A surface built mostly from loops, with exposed nonpolar side chains and backbone groups but little charge, poses a twofold problem. A binder must cover the nonpolar patches closely, and it must compensate any polar groups it cuts off from water. The site considered here is of this kind, and belongs to a bacterial thioredoxin domain-containing protein.

Target sequence: MACKQSESDTRGGFSPPIGKHMQMVQFELTSLTDNVVLDSKKLEGQVLLVTFFATWCPPCIQEIPTLIALQDFYKEKAFSVVAFSVDEGDPAALYKLIEKYGINYPVLLADLEIARGFGGVSGIPVTFLVNRKGEIVKKYLGYVEHDVLEEEIKQMIPAG

The starting design is a 63-residue minibinder: MKLKKIRKRGRYIFLLYEFKDFYEFYYFDENGEESFRMHFPKKWYHEDKFEDYVDFFEEELSR

Here is the predicted structure of the unmutated complex.
């Protein structure tokens, strides 16, 4: 029997407990999507959907259309997707992926310090929801369906 | 691709496959109705964590 708070089946990913009021790590990294430096301090006040992925990870690739749709739908709201790639070496595969799908959200190269700052990242895809106070409030292991993510984001963004 | 570890827990079969630069953690029920995959960069992953993930998912799947 699934956890009552997460009565969704395995198709919506697993949401393990996270530490109370864990703050998102601070970073300043160049986004491969537009070659602009993204300072995490400029994300303060926004709901963030943070995902860790790699170009060689099929379920990660499966999530990309959802992420694009969420970024586009919420573009005029206090919301952003932030994607951390764990790819190593030449970023050519990342640039190809960005162009192929028309990725419209920041894509950053992660290192172990970033991963540790989110409480450790061993497996991908993994998705974190960060509230407008910068607190990590949800973590999903594995592929997460669009409706699960949209419902959570909708509840976190002020009604208009 | 090489099968490194396998564990049966109830109706679920958990597998760890090794690839050149990553591991694939995979499970399915014996009826083939549910499946799940995660990928672990070798730089960030120790294969001895396989049992921890098996224990975690077994508990989540049995609730």
């Amino acid at each position: 029997m699934a956890c009552k708070q997460s009565e969704s089946d395995t198709r919506g990913g697993f949401s393990p407990p996270i530490g109370k009021h864990m703050q998102m790590v601070q970073f300043e990294l160049t986004s491969l999507t537009d070659n602009v430096v993204l300072d995490s301090k400029k994300l303060e006040g926004q709901v963030l959907l943070v995902t860790f992925f790699a170009t060689w990870c099929p379920p990660c690739i499966q999530e990309i259309p959802t992420l694009i749709a969420l970024q586009d739908f919420y573009k005029e709201k206090a919301f952003s997707v932030v994607a951390f790639s764990v790819d190593e070496g030449d970023p050519a595969a990342l640039y190809k992926l960005i162009e192929k799908y028309g990725i419209n959200y920041p894509v950053l190269l992660a290192d172990l310090e970033i991963a540790r700052g989110f409480g450790g990242v061993s497996g991908i895809p993994v998705t974190f929801l960060v509230n407008r106070k910068g607190e990590i409030v949800k973590k999903y292991l594995g592929y997460v369906e669009h409706d699960v993510l949209e419902e959570e984001i909708k509840q976190m963004i002020p009604a208009g | 691709m090489k099968l490194k570890k396998i564990r049966k827990r109830g109706r679920y079969i958990f597998l760890l496959y090794e690839f050149k630069d990553f591991y694939e953690f995979y499970y399915f029920d014996e009826n083939g109705e549910e499946s799940f995959r995660m990928h672990f960069p070798k730089k960030w992953y120790h294969e001895d964590k396989f049992e921890d993930y098996v224990d975690f998912f077994e508990e989540e799947l049995s609730r």

All structures and binding outcomes here are computed predictions, and none has been measured.

Binder strand 4 runs across the site, with H39 beside target W56, C57 and P59 and its backbone hydrogen-bonded to that of target I124. The following loop reaches target V86, E88 and L112, while the binder's helix helps surround target F14. Each variant is compared with the reference, the best design so far, beginning with the starting design.

## Positions 40 and 44

The first variant combines F to Y at position 40 with W to F at position 44, and is expected to be a weaker binder. In the reference, binder F40 lies against target S122 and G123, and binder W44 covers a patch including target V86, L112, A115 and V121. The variant cannot be placed reliably on the target. The added hydroxyl or the smaller ring could be responsible, but the pair does not separate them.

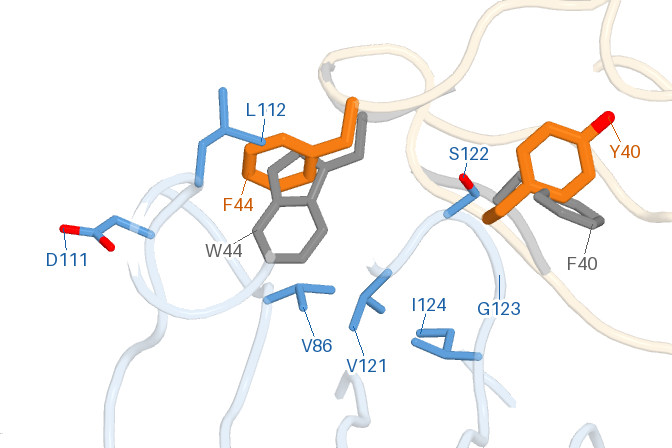
F to Y at position 40 and W to F at position 44, overlaid on the reference pose near target V86, L112, S122 and G123, with old side chains gray, new ones orange and target residues blue. The close-ups each come from a single predicted structure, whose polar contacts are dashed; the discussion ignores those that don't recur across predictions.

## Position 39

Substituting H to N at position 39 is expected to give a weaker binder. The histidine rests against target W56, C57 and P59, whereas asparagine yields no dependable model of the complex. A small polar amide probably covers this nonpolar surface less well than a ring does.

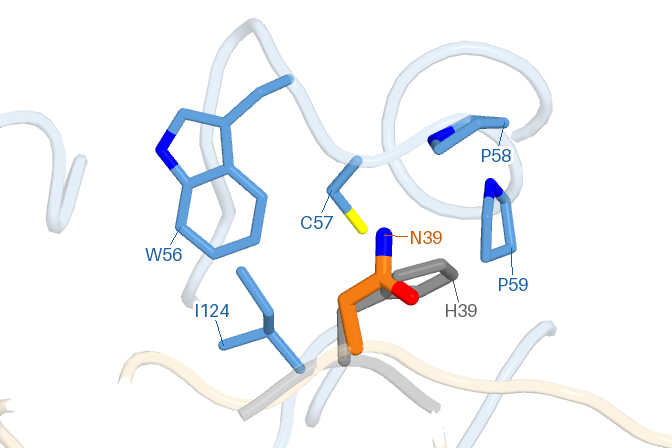
H to N at position 39, overlaid on the reference pose beside target W56, C57, P59 and I124.

## Positions 40 and 56

With F to H at position 40 and F to E at position 56, predicted binding stays about the same. Binder H40 remains against target S122 and G123 and adds a hydrogen bond to the S122 backbone. In the helix, E56 still meets target F14 but gives up target P16 and L141. The binder shifts, bringing its F57 to target L141 while its F36 and M38 lose contacts. Gains and losses may cancel, and the reference is kept.

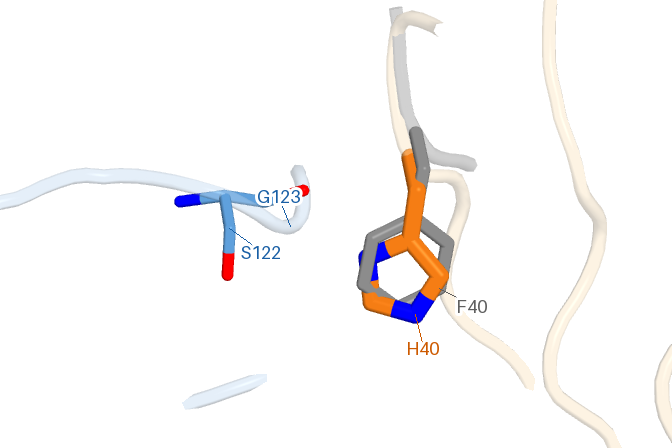
F to H at position 40, beside target S122 and G123.

## Positions 60 and 63

A weaker binder is expected from E to D at position 60 together with R to H at position 63. Binder E60 lies against target F14, while the terminal R63 has no persistent partner. The variant's placement is uncertain, so new contacts cannot be read, although the old ones direct suspicion toward position 60.

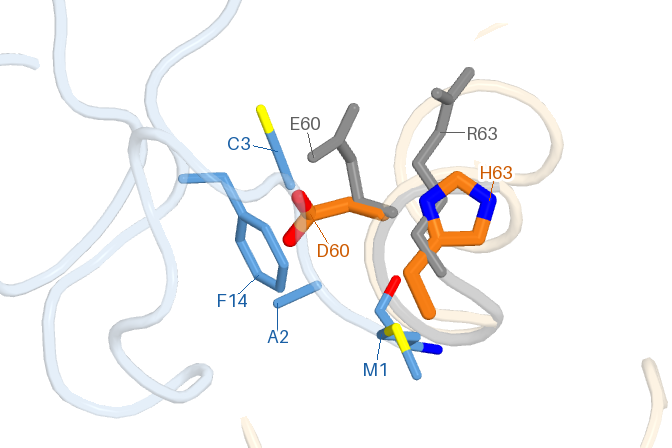
E to D at position 60 and R to H at position 63, overlaid on the reference pose with target M1, A2, C3 and F14.

## Position 60

On its own, E to D at position 60 is also expected to produce a weaker binder, again without a reliable placement. The substitution keeps the charge and removes one methylene group. Glutamate's longer stem may let it touch target F14 while holding its carboxylate toward water. Aspartate is also less favorable in a helix.

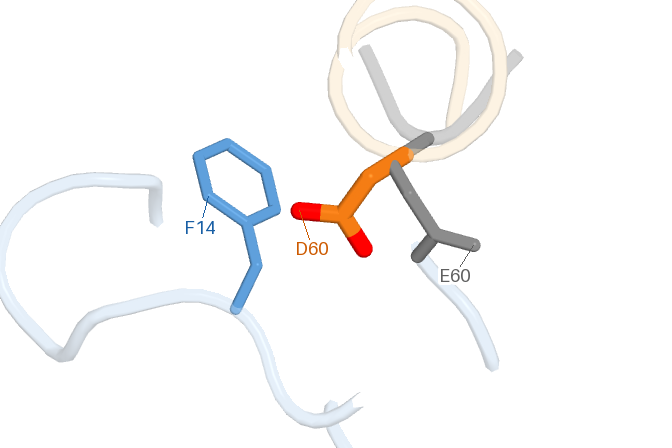
E to D at position 60, overlaid on the reference pose next to target F14.

## Position 43

The substitution K to N at position 43 leaves expected binding essentially unchanged. The lysine's salt bridge to target E88 becomes a hydrogen bond from asparagine, and the binder shifts. A positive charge thus seems dispensable here, perhaps because water competes for both partners. The reference stays.

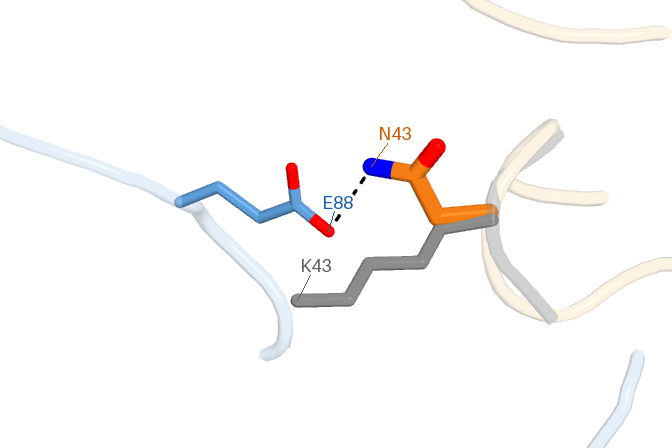
K to N at position 43, beside target E88.

## Position 39 again

The variant with H to Y at position 39 is expected to be a much stronger binder. Tyrosine keeps the contacts with target W56, C57 and P59 and the backbone hydrogen bond to target I124, and it also reaches target P58. Aromatic faces fit well against proline rings, so fuller coverage is a plausible explanation, consistent with the result for asparagine. This variant becomes the reference.

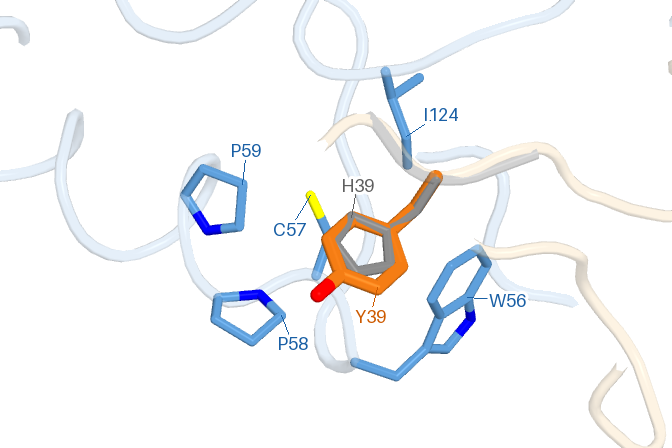
H to Y at position 39, among target W56, C57, P58, P59 and I124.

## Positions 53 and 61

Combining Y to I at position 53 with L to G at position 61 is expected to make a weaker binder. In the reference, binder Y53 hydrogen-bonds to target S122, and binder L61 touches target R11 and F14. Neither replacement holds a lasting contact. The binder also shifts, and its E34, S35 and F36 lose their links to target T10, R11 and G12. Glycine may loosen the end of the helix, but either substitution could contribute.

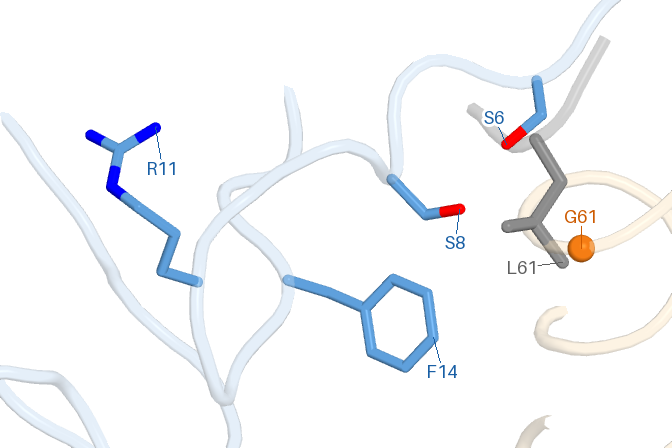
L to G at position 61, near target S6, S8, R11 and F14.

## Positions 36 and 39

F to Y at position 36, paired with Y to K at position 39, gives what is expected to be a much weaker binder. Binder F36 had contacted target G12, F14, L141 and G142, and Y39 had covered target W56 through P59. No trustworthy arrangement emerges for the variant. Trading that ring for a flexible, charged chain is a likely cost, though a hydroxyl at position 36 may also be unwelcome.

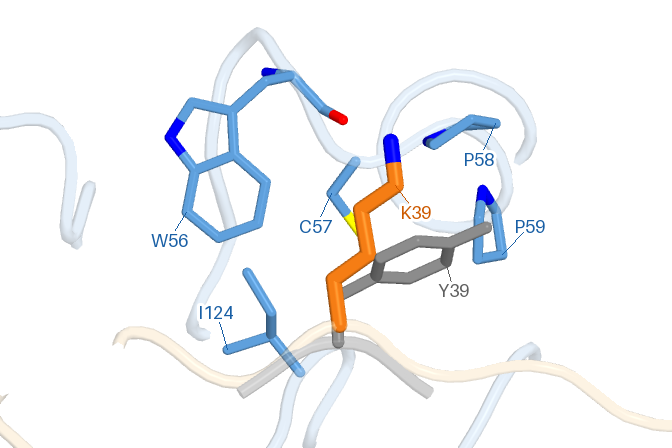
Y to K at position 39, overlaid on the reference pose beside target W56, C57, P58 and P59.

## Positions 27 and 35

A variant carrying Y to F at position 27 and S to L at position 35 is expected to be a stronger binder. In strand 3, the tyrosine only grazed target F14, whereas phenylalanine sits firmly against it. Binder S35 had hydrogen-bonded to target T10 and R11, while L35 just brushes target T10 and F14. Other contacts with target R11 and G12 disappear too, including the salt bridge from binder E34. A more nonpolar setting for target F14 may outweigh these losses, though neither substitution can take sole credit. Both are carried into the new reference.

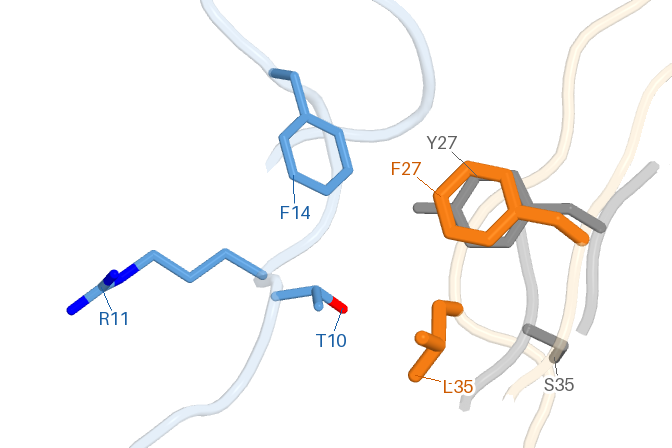
Y to F at position 27 and S to L at position 35, near target T10, R11 and F14.

## Position 34

After E to L at position 34, the design is expected to be a much weaker binder. In this reference the loop glutamate has no persistent target contact, and the leucine gains none. The contacts do not explain the result.

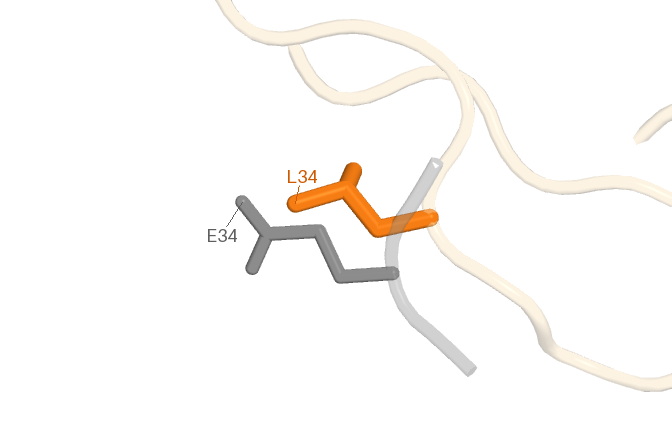
E to L at position 34, with no target residue close enough to be drawn.

## Position 57

Changing F to H at position 57 is expected to give a far weaker binder. The phenylalanine projects from the helix against target F14, while histidine only skims target F14 and L141. Its smaller, more polar ring probably fills this nonpolar space poorly.

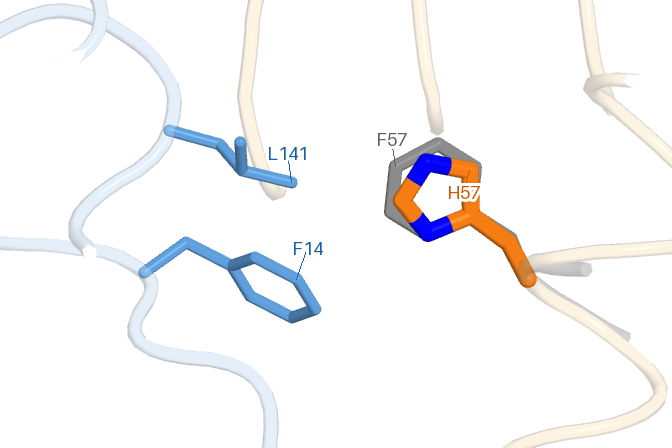
F to H at position 57 near target F14 and L141, with the reference binder overlaid on the variant's pose.

## Position 53

Y to F at position 53 makes little difference to predicted binding. The ring stays against target L141, but the hydrogen bond to target S122 goes with the hydroxyl. That bond apparently adds little, so its loss alone is unlikely to explain the earlier result with isoleucine. The reference retains tyrosine.

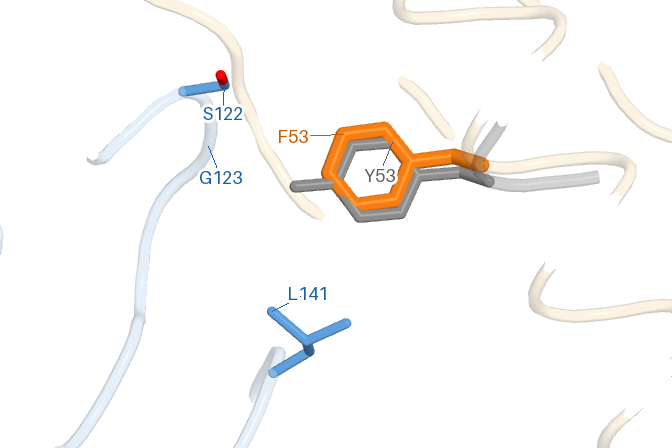
Y to F at position 53, beside target S122, G123 and L141.

## Positions 22 and 43

The pair F to V at position 22 and K to L at position 43 is expected to be a weaker binder. Binder V22 still touches target W56, though with a smaller side chain. Binder L43 forfeits the salt bridge and only glances off target E88 and L112. Unlike asparagine, it offers no hydrogen bond in exchange. Either change could account for the decline.

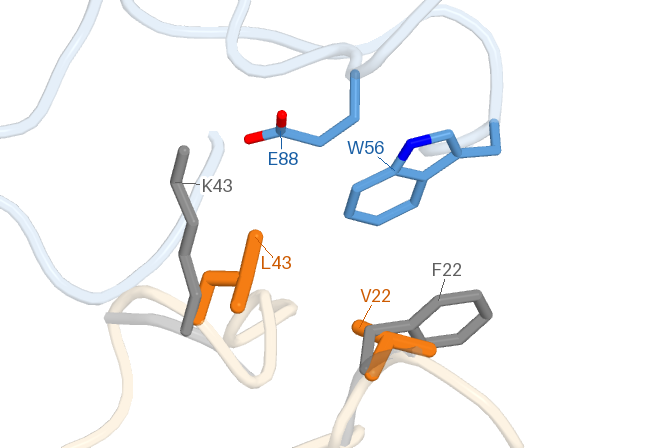
F to V at position 22 and K to L at position 43, with target W56 and E88.

## Positions 43 and 44

With K to F at position 43 and W to L at position 44, a stronger binder is expected. Binder F43 loses the salt bridge but settles against target V86, E88 and L112, taking over part of the tryptophan's patch. The smaller L44 contacts target V121 and S122, while binder M38 loosens from target I124. The two substitutions may be complementary, with leucine making room for the neighboring ring. They enter the reference together.

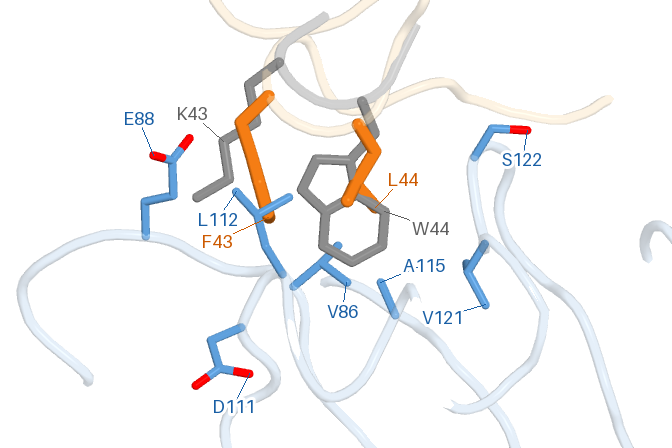
K to F at position 43 and W to L at position 44, near target V86, E88, L112, V121 and S122.

## Position 38

M to L at position 38 is expected to yield a weaker binder. Methionine makes only light contact with target G123 and I124, whereas leucine presses against both and reaches target P125. The added contact does not explain the outcome, although a branched side chain might sit awkwardly beside the backbone pairing at position 39.

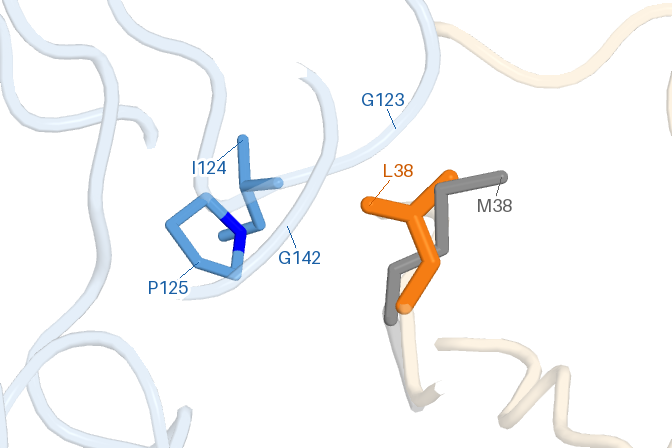
M to L at position 38, beside target G123, I124 and P125.

## Positions 37 and 38

Joining R to E at position 37 with M to L at position 38 is likewise expected to give a weaker binder. Binder R37 had grazed target P59 and G142. E37 rests against target P59, and L38 again meets target G123 and I124. Leucine alone was unfavorable, and the charge reversal does not rescue it.

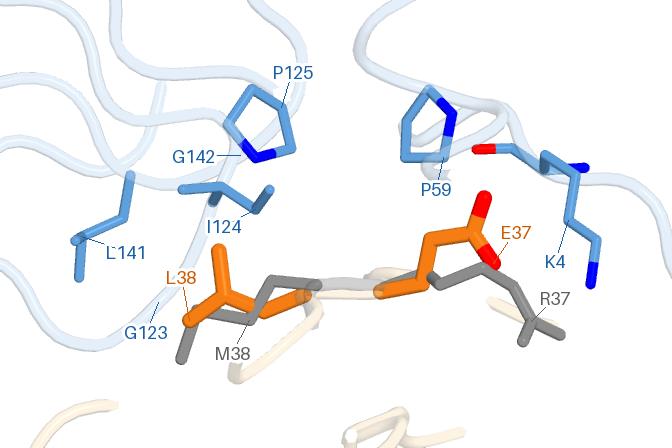
R to E at position 37 and M to L at position 38, near target P59, G123, I124 and G142.

## The design and the site

The best design carries Y to F at position 27, S to L at position 35, H to Y at position 39, K to F at position 43 and W to L at position 44. It is expected to be a much stronger binder than the starting design, and its interface is modelled with confidence.

Final sequence: MKLKKIRKRGRYIFLLYEFKDFYEFYFFDENGEELFRMYFPKFLYHEDKFEDYVDFFEEELSR

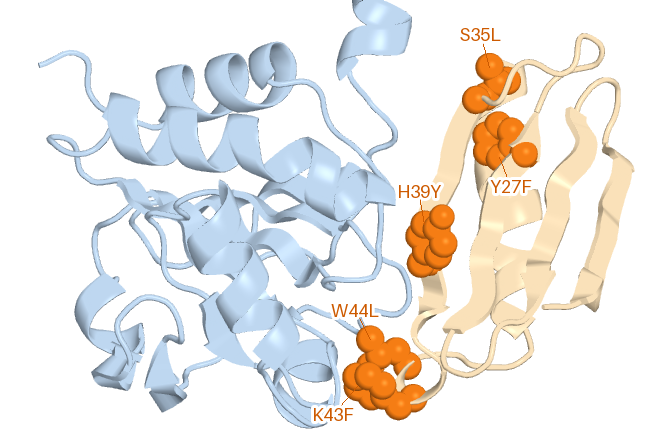
The final complex, with the target pale blue, the binder pale orange and side chains that differ from the start shown as orange spheres.

The predictions favor a binder that pairs its backbone with target I124 and covers the surrounding nonpolar patches. The clearest preference is for tyrosine at position 39, spanning target W56 through P59. Around target F14, the favored design has phenylalanines at positions 27, 36, 56 and 57, leucine at 61 and glutamate at 60, with the evidence most direct for 57 and 60. Leucine at 35 is supported only together with phenylalanine at 27. Toward target V86, L112 and V121, phenylalanine at 43 and leucine at 44 are favored as a pair.

The salt bridge to target E88 and the hydrogen bond from position 53 appear optional. The predictions argue against asparagine and probably lysine at 39, histidine at 57, aspartate at 60, and leucine at 34 or 38. They favor nonpolar side chains where the shape fits, with the flexible methionine kept at 38 and glutamate kept at 34.